# Side-chain swaps in a minibinder for a bacterial MIP18 family-like protein

The target is a bacterial protein containing a MIP18 family-like domain.

Target sequence: METCLREEHCLEVLKTCYDPELPVNIVDLGLIYACRLTKRPEGGHEVLVQMTLTAPGCPMSDQLKREVEEKLMDLSGVHRARVELVFDPPWDTSRMTEAARLQLGLM

Starting binder, an 81-residue minibinder: PSPERRRRFRRRRRYLYARLRRVFRRRYPGRLSDEELMALILAARIIVSILMENPDAELSEEDLEAILDAGMAEVRREARQ

Co-folded model of the target and the binder:
């Protein structure tokens, strides 16, 4: 029996998406502000991700947004995936996990 | 951009980041301050901007040192505001 789609399945997918400027996944870099699943009456789920960037104006932001949306759409049960770029509150380095520092090779 | 071009871009970025990191660690040994970490992040962004303009850009060790200095200068400029 397959398990129902849950937020943790989405977070695992997000961990495979990397920042376009740094060799760190976007979850450990602290870019994910929210991940919301909404079950559709017709079946399946809509996924909304609120994501920030390390600095506004990244020229690769659209490419990252599309990559995240595409990978989330690959999950069984996802009908629609949307990424909203948000900049309030601004990102800062305190949002990075210890894993992010290890991925940067800086420990 | 083609899948091949994207792979080349990622390879170039990873290579230049590894070299930037070595310059960075020599200058800032030990546990990083938030200022130093932010300088590295801004320097990495500069490298990406250069590669977007010229995917075949050649960067010397001197260039990487200048890029890191630019990142730190930007961090310090923002702190004064």
């Amino acid at each position: 029996m397959e398990t129902c789609l849950r937020e943790e399945h989405c977070l695992e997918v997000l961990k495979t998406c990397y920042d376009p400027e740094l060799p760190v996944n976007i979850v450990d870099l602290g870019l994910i502000y929210a991940c919301r699943l909404t079950k559709r009456p017709e079946g399946g789920h809509e996924v909304l991700v609120q994501m920030t960037l390390t600095a506004p104006g990244c020229p690769m932001s659209d490419q990252l947004k599309r990559e995240v949306e595409e990978k989330l759409m690959d999950l069984s049960g996802v009908h629609r995936a949307r990424v909203e770029l948000v900049f309030d509150p601004p990102w800062d380095t305190s949002r990075m996990t210890e894993a992010a520092r290890l991925q940067l090779g800086l420990m | 951009p083609s899948p091949e071009r994207r792979r080349r871009f990622r390879r170039r970025r990873r290579y230049l980041y590894a070299r930037l990191r070595r310059v960075f660690r020599r200058r800032y040994p030990g546990r990083l301050s938030d200022e130093e970490l932010m300088a590295l992040i801004l320097a990495a962004r500069i490298i990406v901007s250069i590669l977007m303009e010229n995917p075949d850009a050649e960067l010397s060790e001197e260039d990487l040192e200048a890029i890191l200095d630019a990142g730190m200068a930007e961090v310090r400029r923002e702190a004064r505001q």

The site on the target includes the loops Y18–P23 and T54–M60, the helix bearing Q63, and a C-terminal region running from W91 to L106. The binder faces it with two helices. Every swap is in the binder, and each candidate is built on the best design so far and compared with it. All structures and binding outcomes here are predictions, with no measured affinities behind them.

## Candidate 1: R13Y + Y17L + R25Q

What do three swaps along helix 1 do?

Prediction: Binding is weaker, so the starting design stays. Tyrosine 17 lies against target P23 and L104 and hydrogen-bonds to the L104 backbone, whereas leucine keeps only P23. Position 13 shifts its hydrogen bond from target P20 to E21, and glutamine 25 bonds to the target's G105 and L106 backbone. The lost tyrosine contacts may matter, but no swap is tested alone.

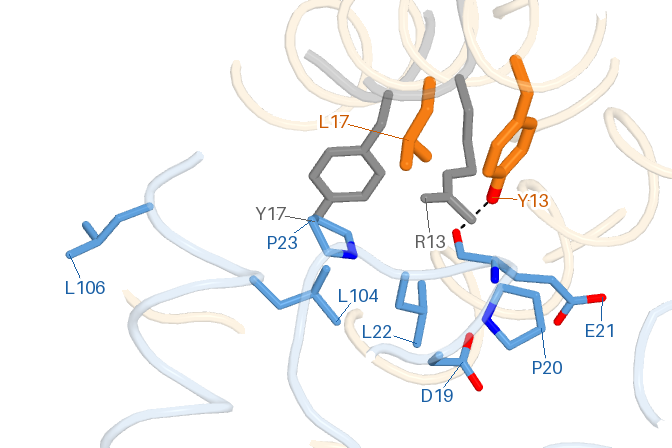
R13Y and Y17L near target P20, E21, P23 and L104, with old side chains gray, new ones orange and target residues blue. Throughout, dashed lines are the polar contacts of just the one model drawn; some don't hold up in repeat predictions, and the text doesn't count them.

## Candidate 2: R13S + Y28F

How does the binder fare with serine in helix 1 and phenylalanine in the following loop?

Prediction: It comes out ahead, and both swaps are kept. Serine only grazes target P20, where arginine made a hydrogen bond, and position 28 has no lasting contact either way. Binder R14 gains target P23, and binder R45 gains A55 and C58. A smaller residue 13 may let these neighbors settle, though the credit cannot be divided.

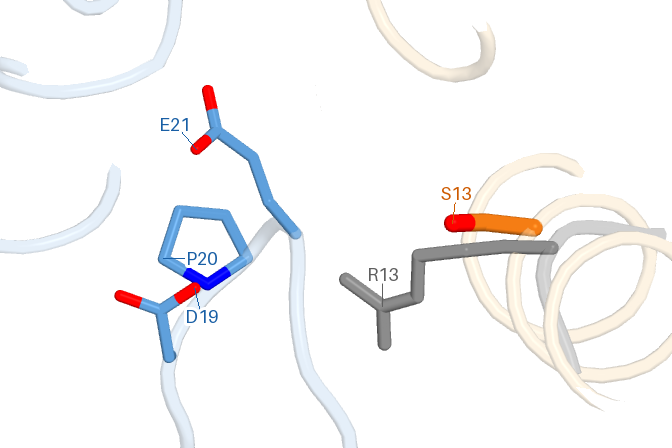
R13S beside target D19, P20 and E21.

## Candidate 3: M38F

What happens with an aromatic ring at position 38 of helix 2?

Prediction: The calculation disfavors it, and methionine stays. Both side chains rest on target W91 and T93, so the contacts do not explain the difference. Flexible methionine may simply fit better.

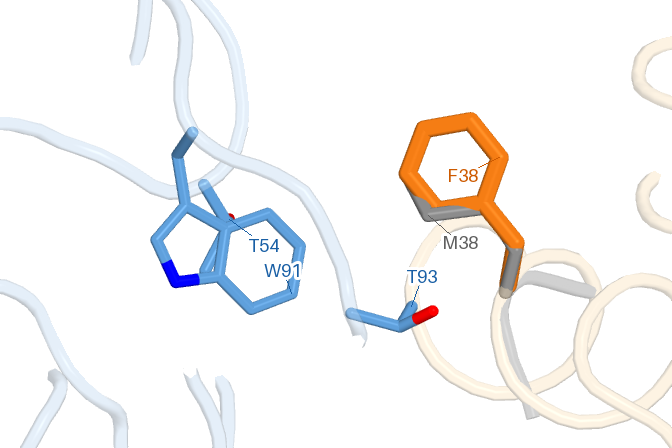
M38F near target T54, W91 and T93.

## Candidate 4: R21Y + L37M + A44L

What follows from three hydrophobic replacements across both helices?

Prediction: The candidate scores far below the best design so far, with no reliable binding arrangement. Before the swaps, R21 touches target L106, L37 meets T93 and M96, and A44 skims E21 and L22. Crowding at position 44 is possible, but the cause is unresolved.

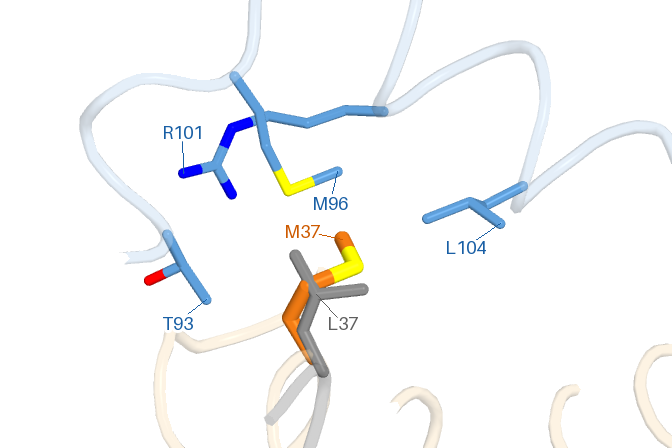
L37M near target T93, M96, R101 and L104.

## Candidate 5: L42R

Does arginine suit position 42 of helix 2?

Prediction: Binding is stronger, and R42 is carried forward. Leucine has no steady partner, while arginine just reaches target T54 and A55. Its long, polar side chain may suit the exposed backbone there. Elsewhere, binder F24 regains target L106, and binder R31 is no longer close to the like-charged target R101.

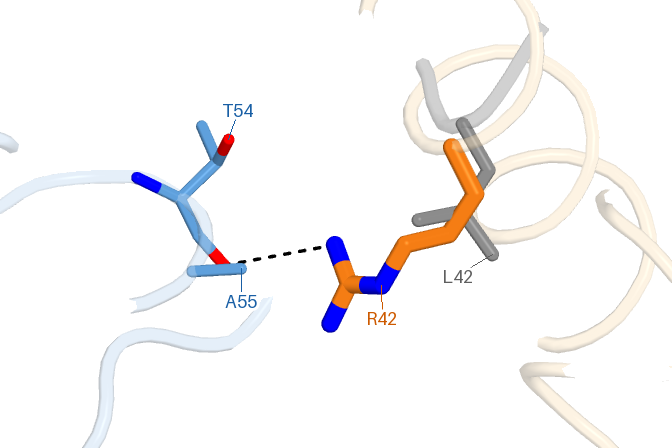
L42R beside target T54 and A55.

## Candidate 6: R14Q + A44I

What about glutamine in helix 1 with isoleucine in helix 2?

Prediction: The pair is strongly disfavored. Glutamine loses arginine's light touch on target Y18 and P23. Isoleucine presses on target L22, but binder I41, R45 and M52 lose contacts with target T54, P56 and P59, respectively. Bulk at 44 may push helix 2 off that loop, although R14Q could also contribute.

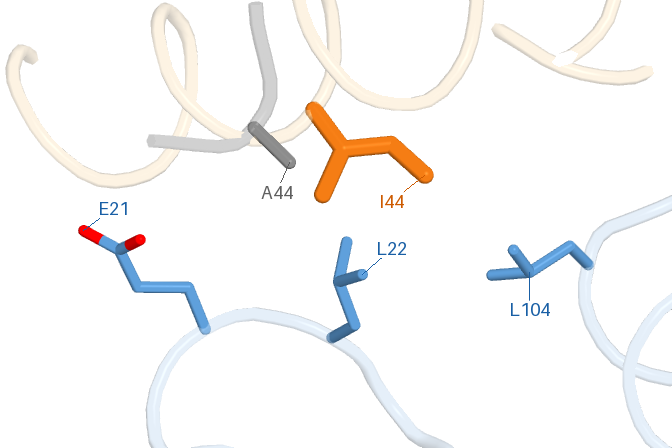
A44I near target E21, L22 and L104.

## Candidate 7: P1M

Does methionine at the binder's N-terminus matter?

Prediction: Binding is essentially unchanged, and proline stays. Methionine brushes target Q63 where proline has no regular contact, apparently too little to count.

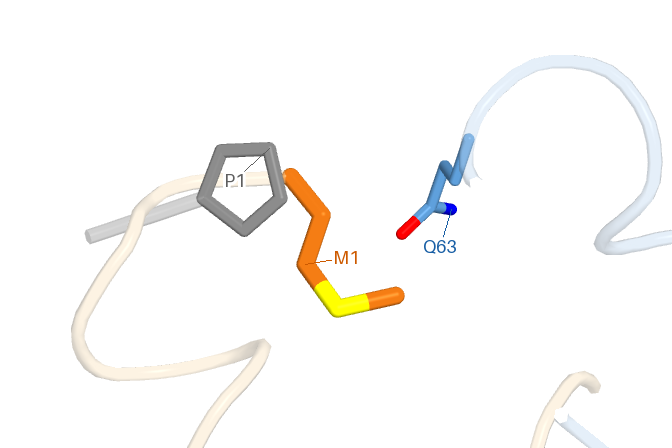
P1M beside target Q63.

## Candidate 8: R21V

How does a short, branched residue do at position 21 of helix 1?

Prediction: It scores about level, and arginine is retained. Contact with target G105 gives way to a faint one with L104, suggesting that arginine's charge is not essential here.

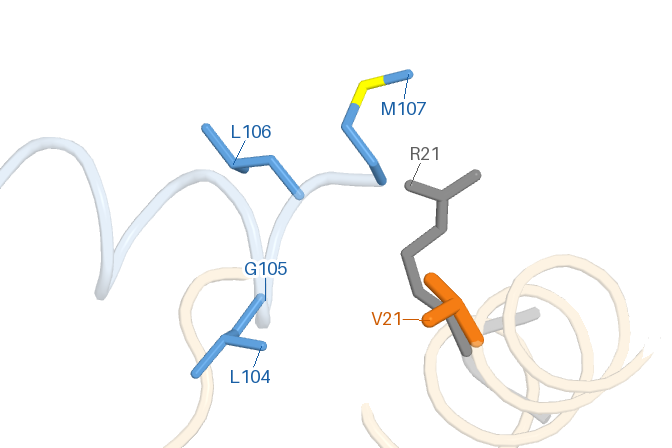
R21V near target L104, G105, L106 and M107.

## Candidate 9: Y17E + R21K + V48Y

What results from two swaps in helix 1 and a tyrosine in helix 2?

Prediction: The candidate falls far behind, and no trustworthy complex is modelled. Glutamate replaces a ring lying on nonpolar target P23 and L104, while tyrosine adds bulk where valine meets target E21. Either seems a likelier cause than the conservative R21K.

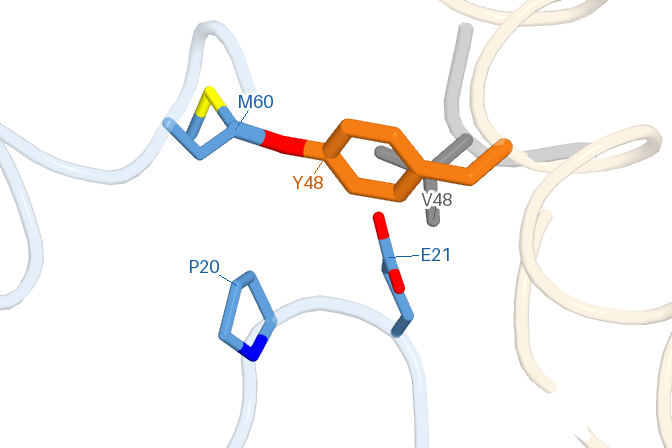
V48Y near target P20, E21 and M60.

## Candidate 10: R14Y

What does tyrosine do at position 14 of helix 1?

Prediction: It boosts binding and joins the best design so far. Arginine only skims target Y18 and P23. Tyrosine sits against L22 and P23 and hydrogen-bonds to the D19 and L22 backbone. A ring with a polar tip appears well matched to a loop offering both nonpolar side chains and accessible backbone. Binder S13 also gains a hydrogen bond to target P20.

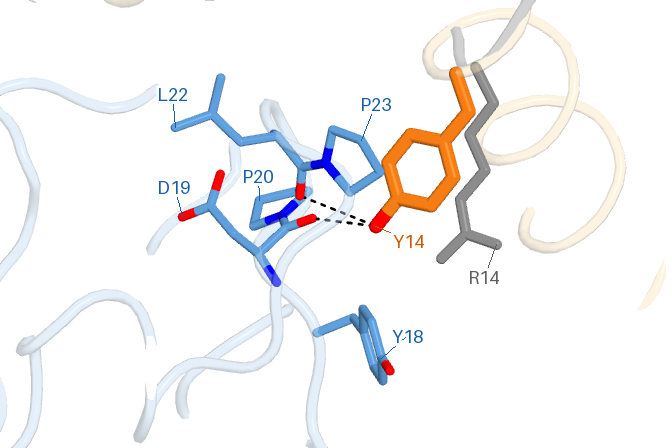
R14Y among target Y18, D19, P20, L22 and P23.

## Candidate 11: S49A

What is the effect of removing a hydroxyl from helix 2?

Prediction: Binding is weaker, so serine stays. Its slight contact with target P59 disappears. Farther away, binder S13 loses its bond to target P20, and binder F24 and L32 leave target L106. A shift of the whole binder could account for this.

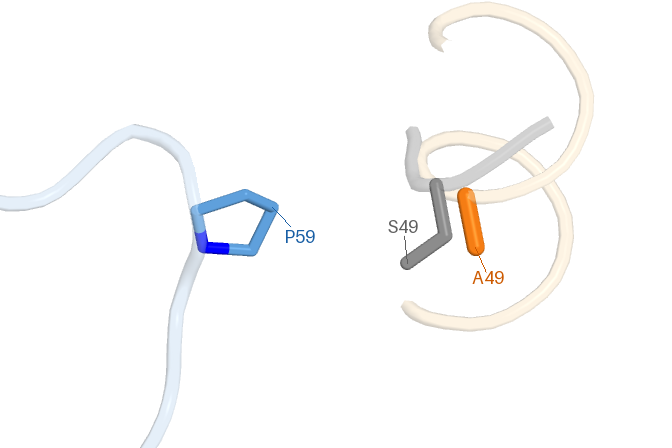
S49A beside target P59.

## Candidate 12: R45M

How does methionine compare with arginine at position 45 of helix 2?

Prediction: Binding is much weaker, and R45 stays. Arginine forms a salt bridge with target E21, hydrogen-bonds to the A55 and P56 backbone, and touches C58. Methionine still lies against E21 and A55 but makes none of those polar bonds. This points to arginine's charged tip as a link between the two target loops.

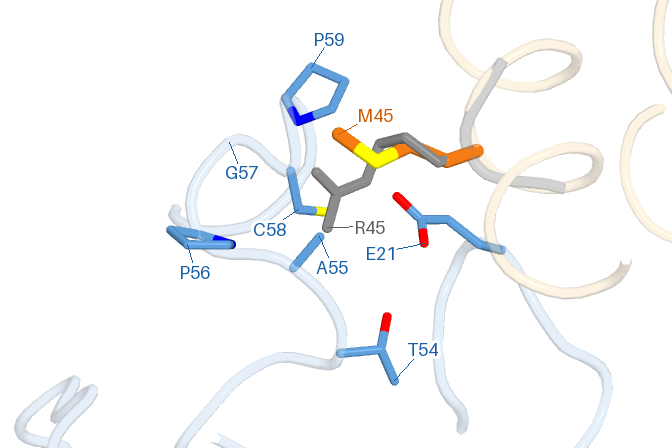
R45M between target E21 and the T54–P59 loop.

## Candidate 13: S13H + R45M

What if histidine at 13 accompanies that methionine?

Prediction: This pair also scores far below the best design so far. Histidine bonds to the backbone of target E21 instead of P20, and binder Y14 loses its hydrogen bonds to target D19 and L22. R45M alone causes a large drop, so histidine's share is unclear.

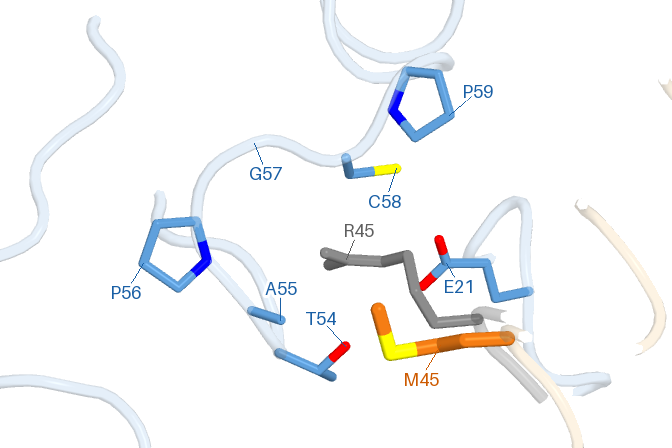
R45M near target E21, A55, P56 and C58.

## Candidate 14: Y14H + L40M + R42E

How do a different ring, a methionine and a charge reversal combine?

Prediction: They diminish binding sharply. Histidine preserves tyrosine's backbone bonds, but methionine 40 gives up target L106 for a marginal touch on L104. Glutamate loses the hydrogen bond that R42 by now makes to the target's T54 backbone. The helix 2 swaps are therefore the likelier causes.

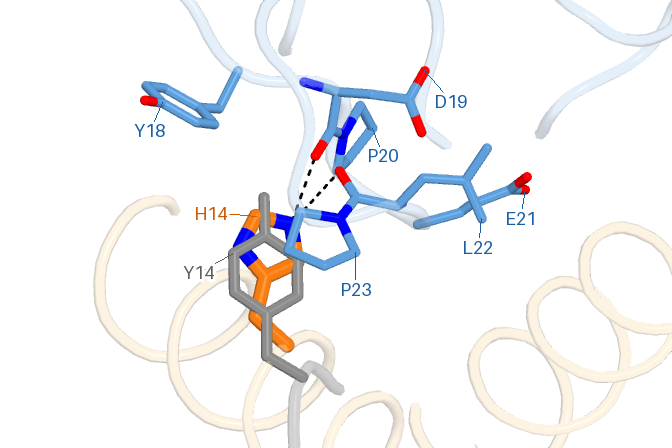
Y14H among target Y18, D19, L22 and P23.

## Candidate 15: R6L

What does leucine do near the start of helix 1?

Prediction: It comes out behind, and arginine stays. Both residues contact target Q63, so leucine adds no partner. Meanwhile, binder F24 and L40 lose target L106 and binder R45 loses packing on A55, hinting at less favorable seating.

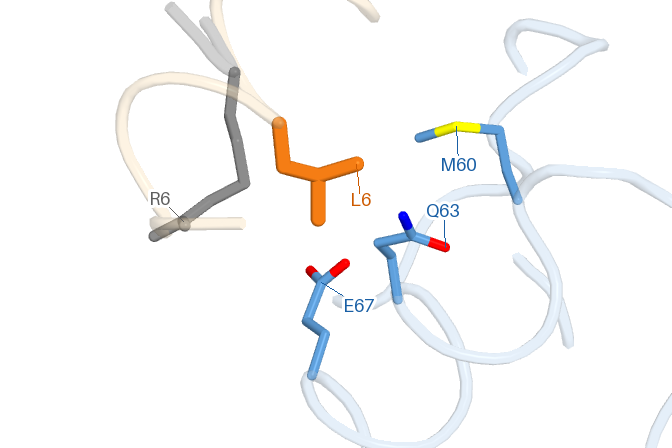
R6L near target M60, Q63 and E67.

## Candidate 16: R6H + R21Y + R45M

What happens when three arginines are replaced together?

Prediction: The calculation strongly disfavors the candidate and cannot place it with confidence. The original residues contact target Q63, G105 and E21, respectively. R45M is already costly alone, and the other swaps may add to the disruption.

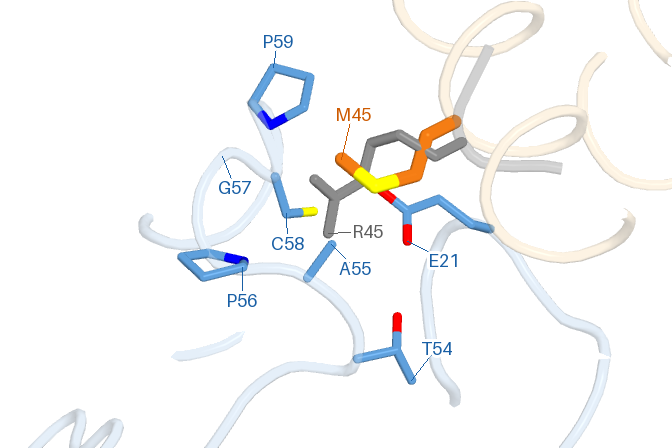
R45M near target E21 and the T54–P59 loop.

## Candidate 17: R6Y + R45W

How does an aromatic residue in each helix fare?

Prediction: Binding is far weaker. Tyrosine 6 extends its contacts from target Q63 to P20 and M60. Tryptophan hydrogen-bonds to target E21, but lacks arginine's salt bridge and its bonds to the A55 and P56 backbone. As with methionine, those losses probably dominate.

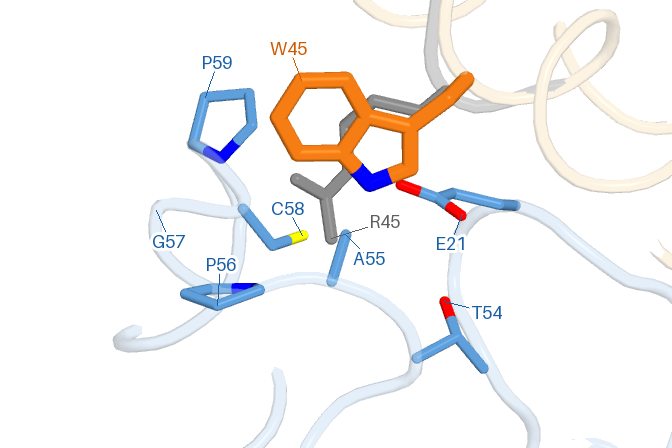
R45W near target E21, A55 and G57.

## Candidate 18: Y14V + R21V + R42V

What do three valines do to the interface?

Prediction: The candidate trails by a wide margin. Valines 14 and 42 make no steady contact, forfeiting the backbone bonds to target D19, L22 and T54. Valine 21 touches target M107 instead of G105. Since R21V was neutral earlier, the other two probably explain the drop.

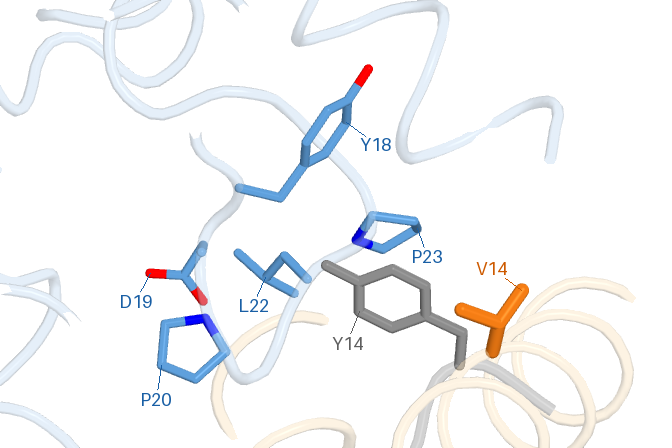
Y14V near target D19, L22 and P23.

## Candidate 19: P1M + R6Y + M52V

What comes of two swaps near the N-terminus and one in helix 2?

Prediction: Binding is stronger, and all three are kept. Methionine 1 now lies on target M60 and Q63, and tyrosine 6 covers P20 and M60 as well as Q63. Valine 52 keeps target P59 but releases M60, perhaps making room for them. Binder R10 and V48 gain target P20 and P59, respectively. Wider nonpolar coverage may explain the gain, but no single swap can claim it.

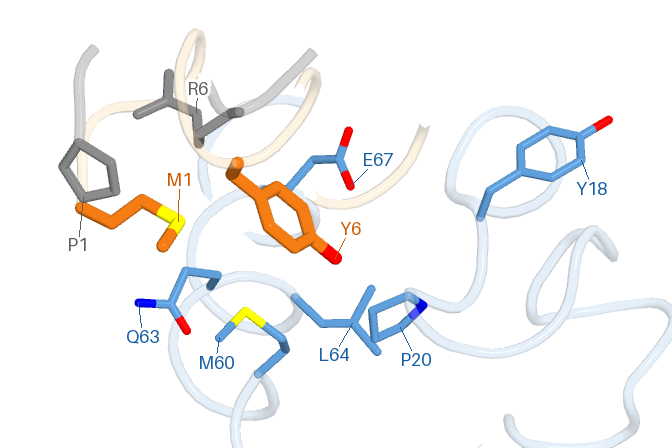
R6Y and P1M near target P20, M60 and Q63.

## The resulting design

Candidate 19 is the best overall, carrying P1M + R6Y + R13S + R14Y + Y28F + L42R + M52V. Its interface is modelled with confidence, and its predicted binding is far stronger than the starting design's.

Final sequence: MSPERYRRFRRRSYYLYARLRRVFRRRFPGRLSDEELMALIRAARIIVSILVENPDAELSEEDLEAILDAGMAEVRREARQ

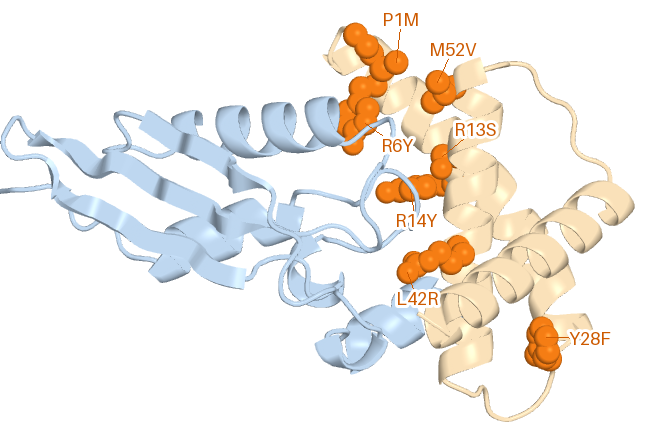
The final complex, with the target pale blue, the binder pale orange and side chains that differ from the start as orange spheres.

## What this target wants from a binder

The predictions favor side chains that bond to the backbone of the target's loops. Binder position 45 needs arginine to link target E21 with A55 and P56. Position 14 favors tyrosine, which bonds to target D19 and L22 while covering P23. Position 42 favors arginine, which reaches target T54.

Nonpolar contacts surround these bonds in the model. Binder Y17 lies on target L22, P23 and L104, binder M38 and I41 on W91, and binder F24, L32 and L40 on L106. Binder M1, Y6 and F9 cover target M60, with V48 and V52 on P59. Position 21 tolerates valine.

The calculations argue against methionine at 45, phenylalanine at 38, leucine at 6 and alanine at 49. Evidence from combined swaps is less certain, but it also discourages tryptophan at 45, bulky residues at 13, 44 and 48, and giving up the ring at 17.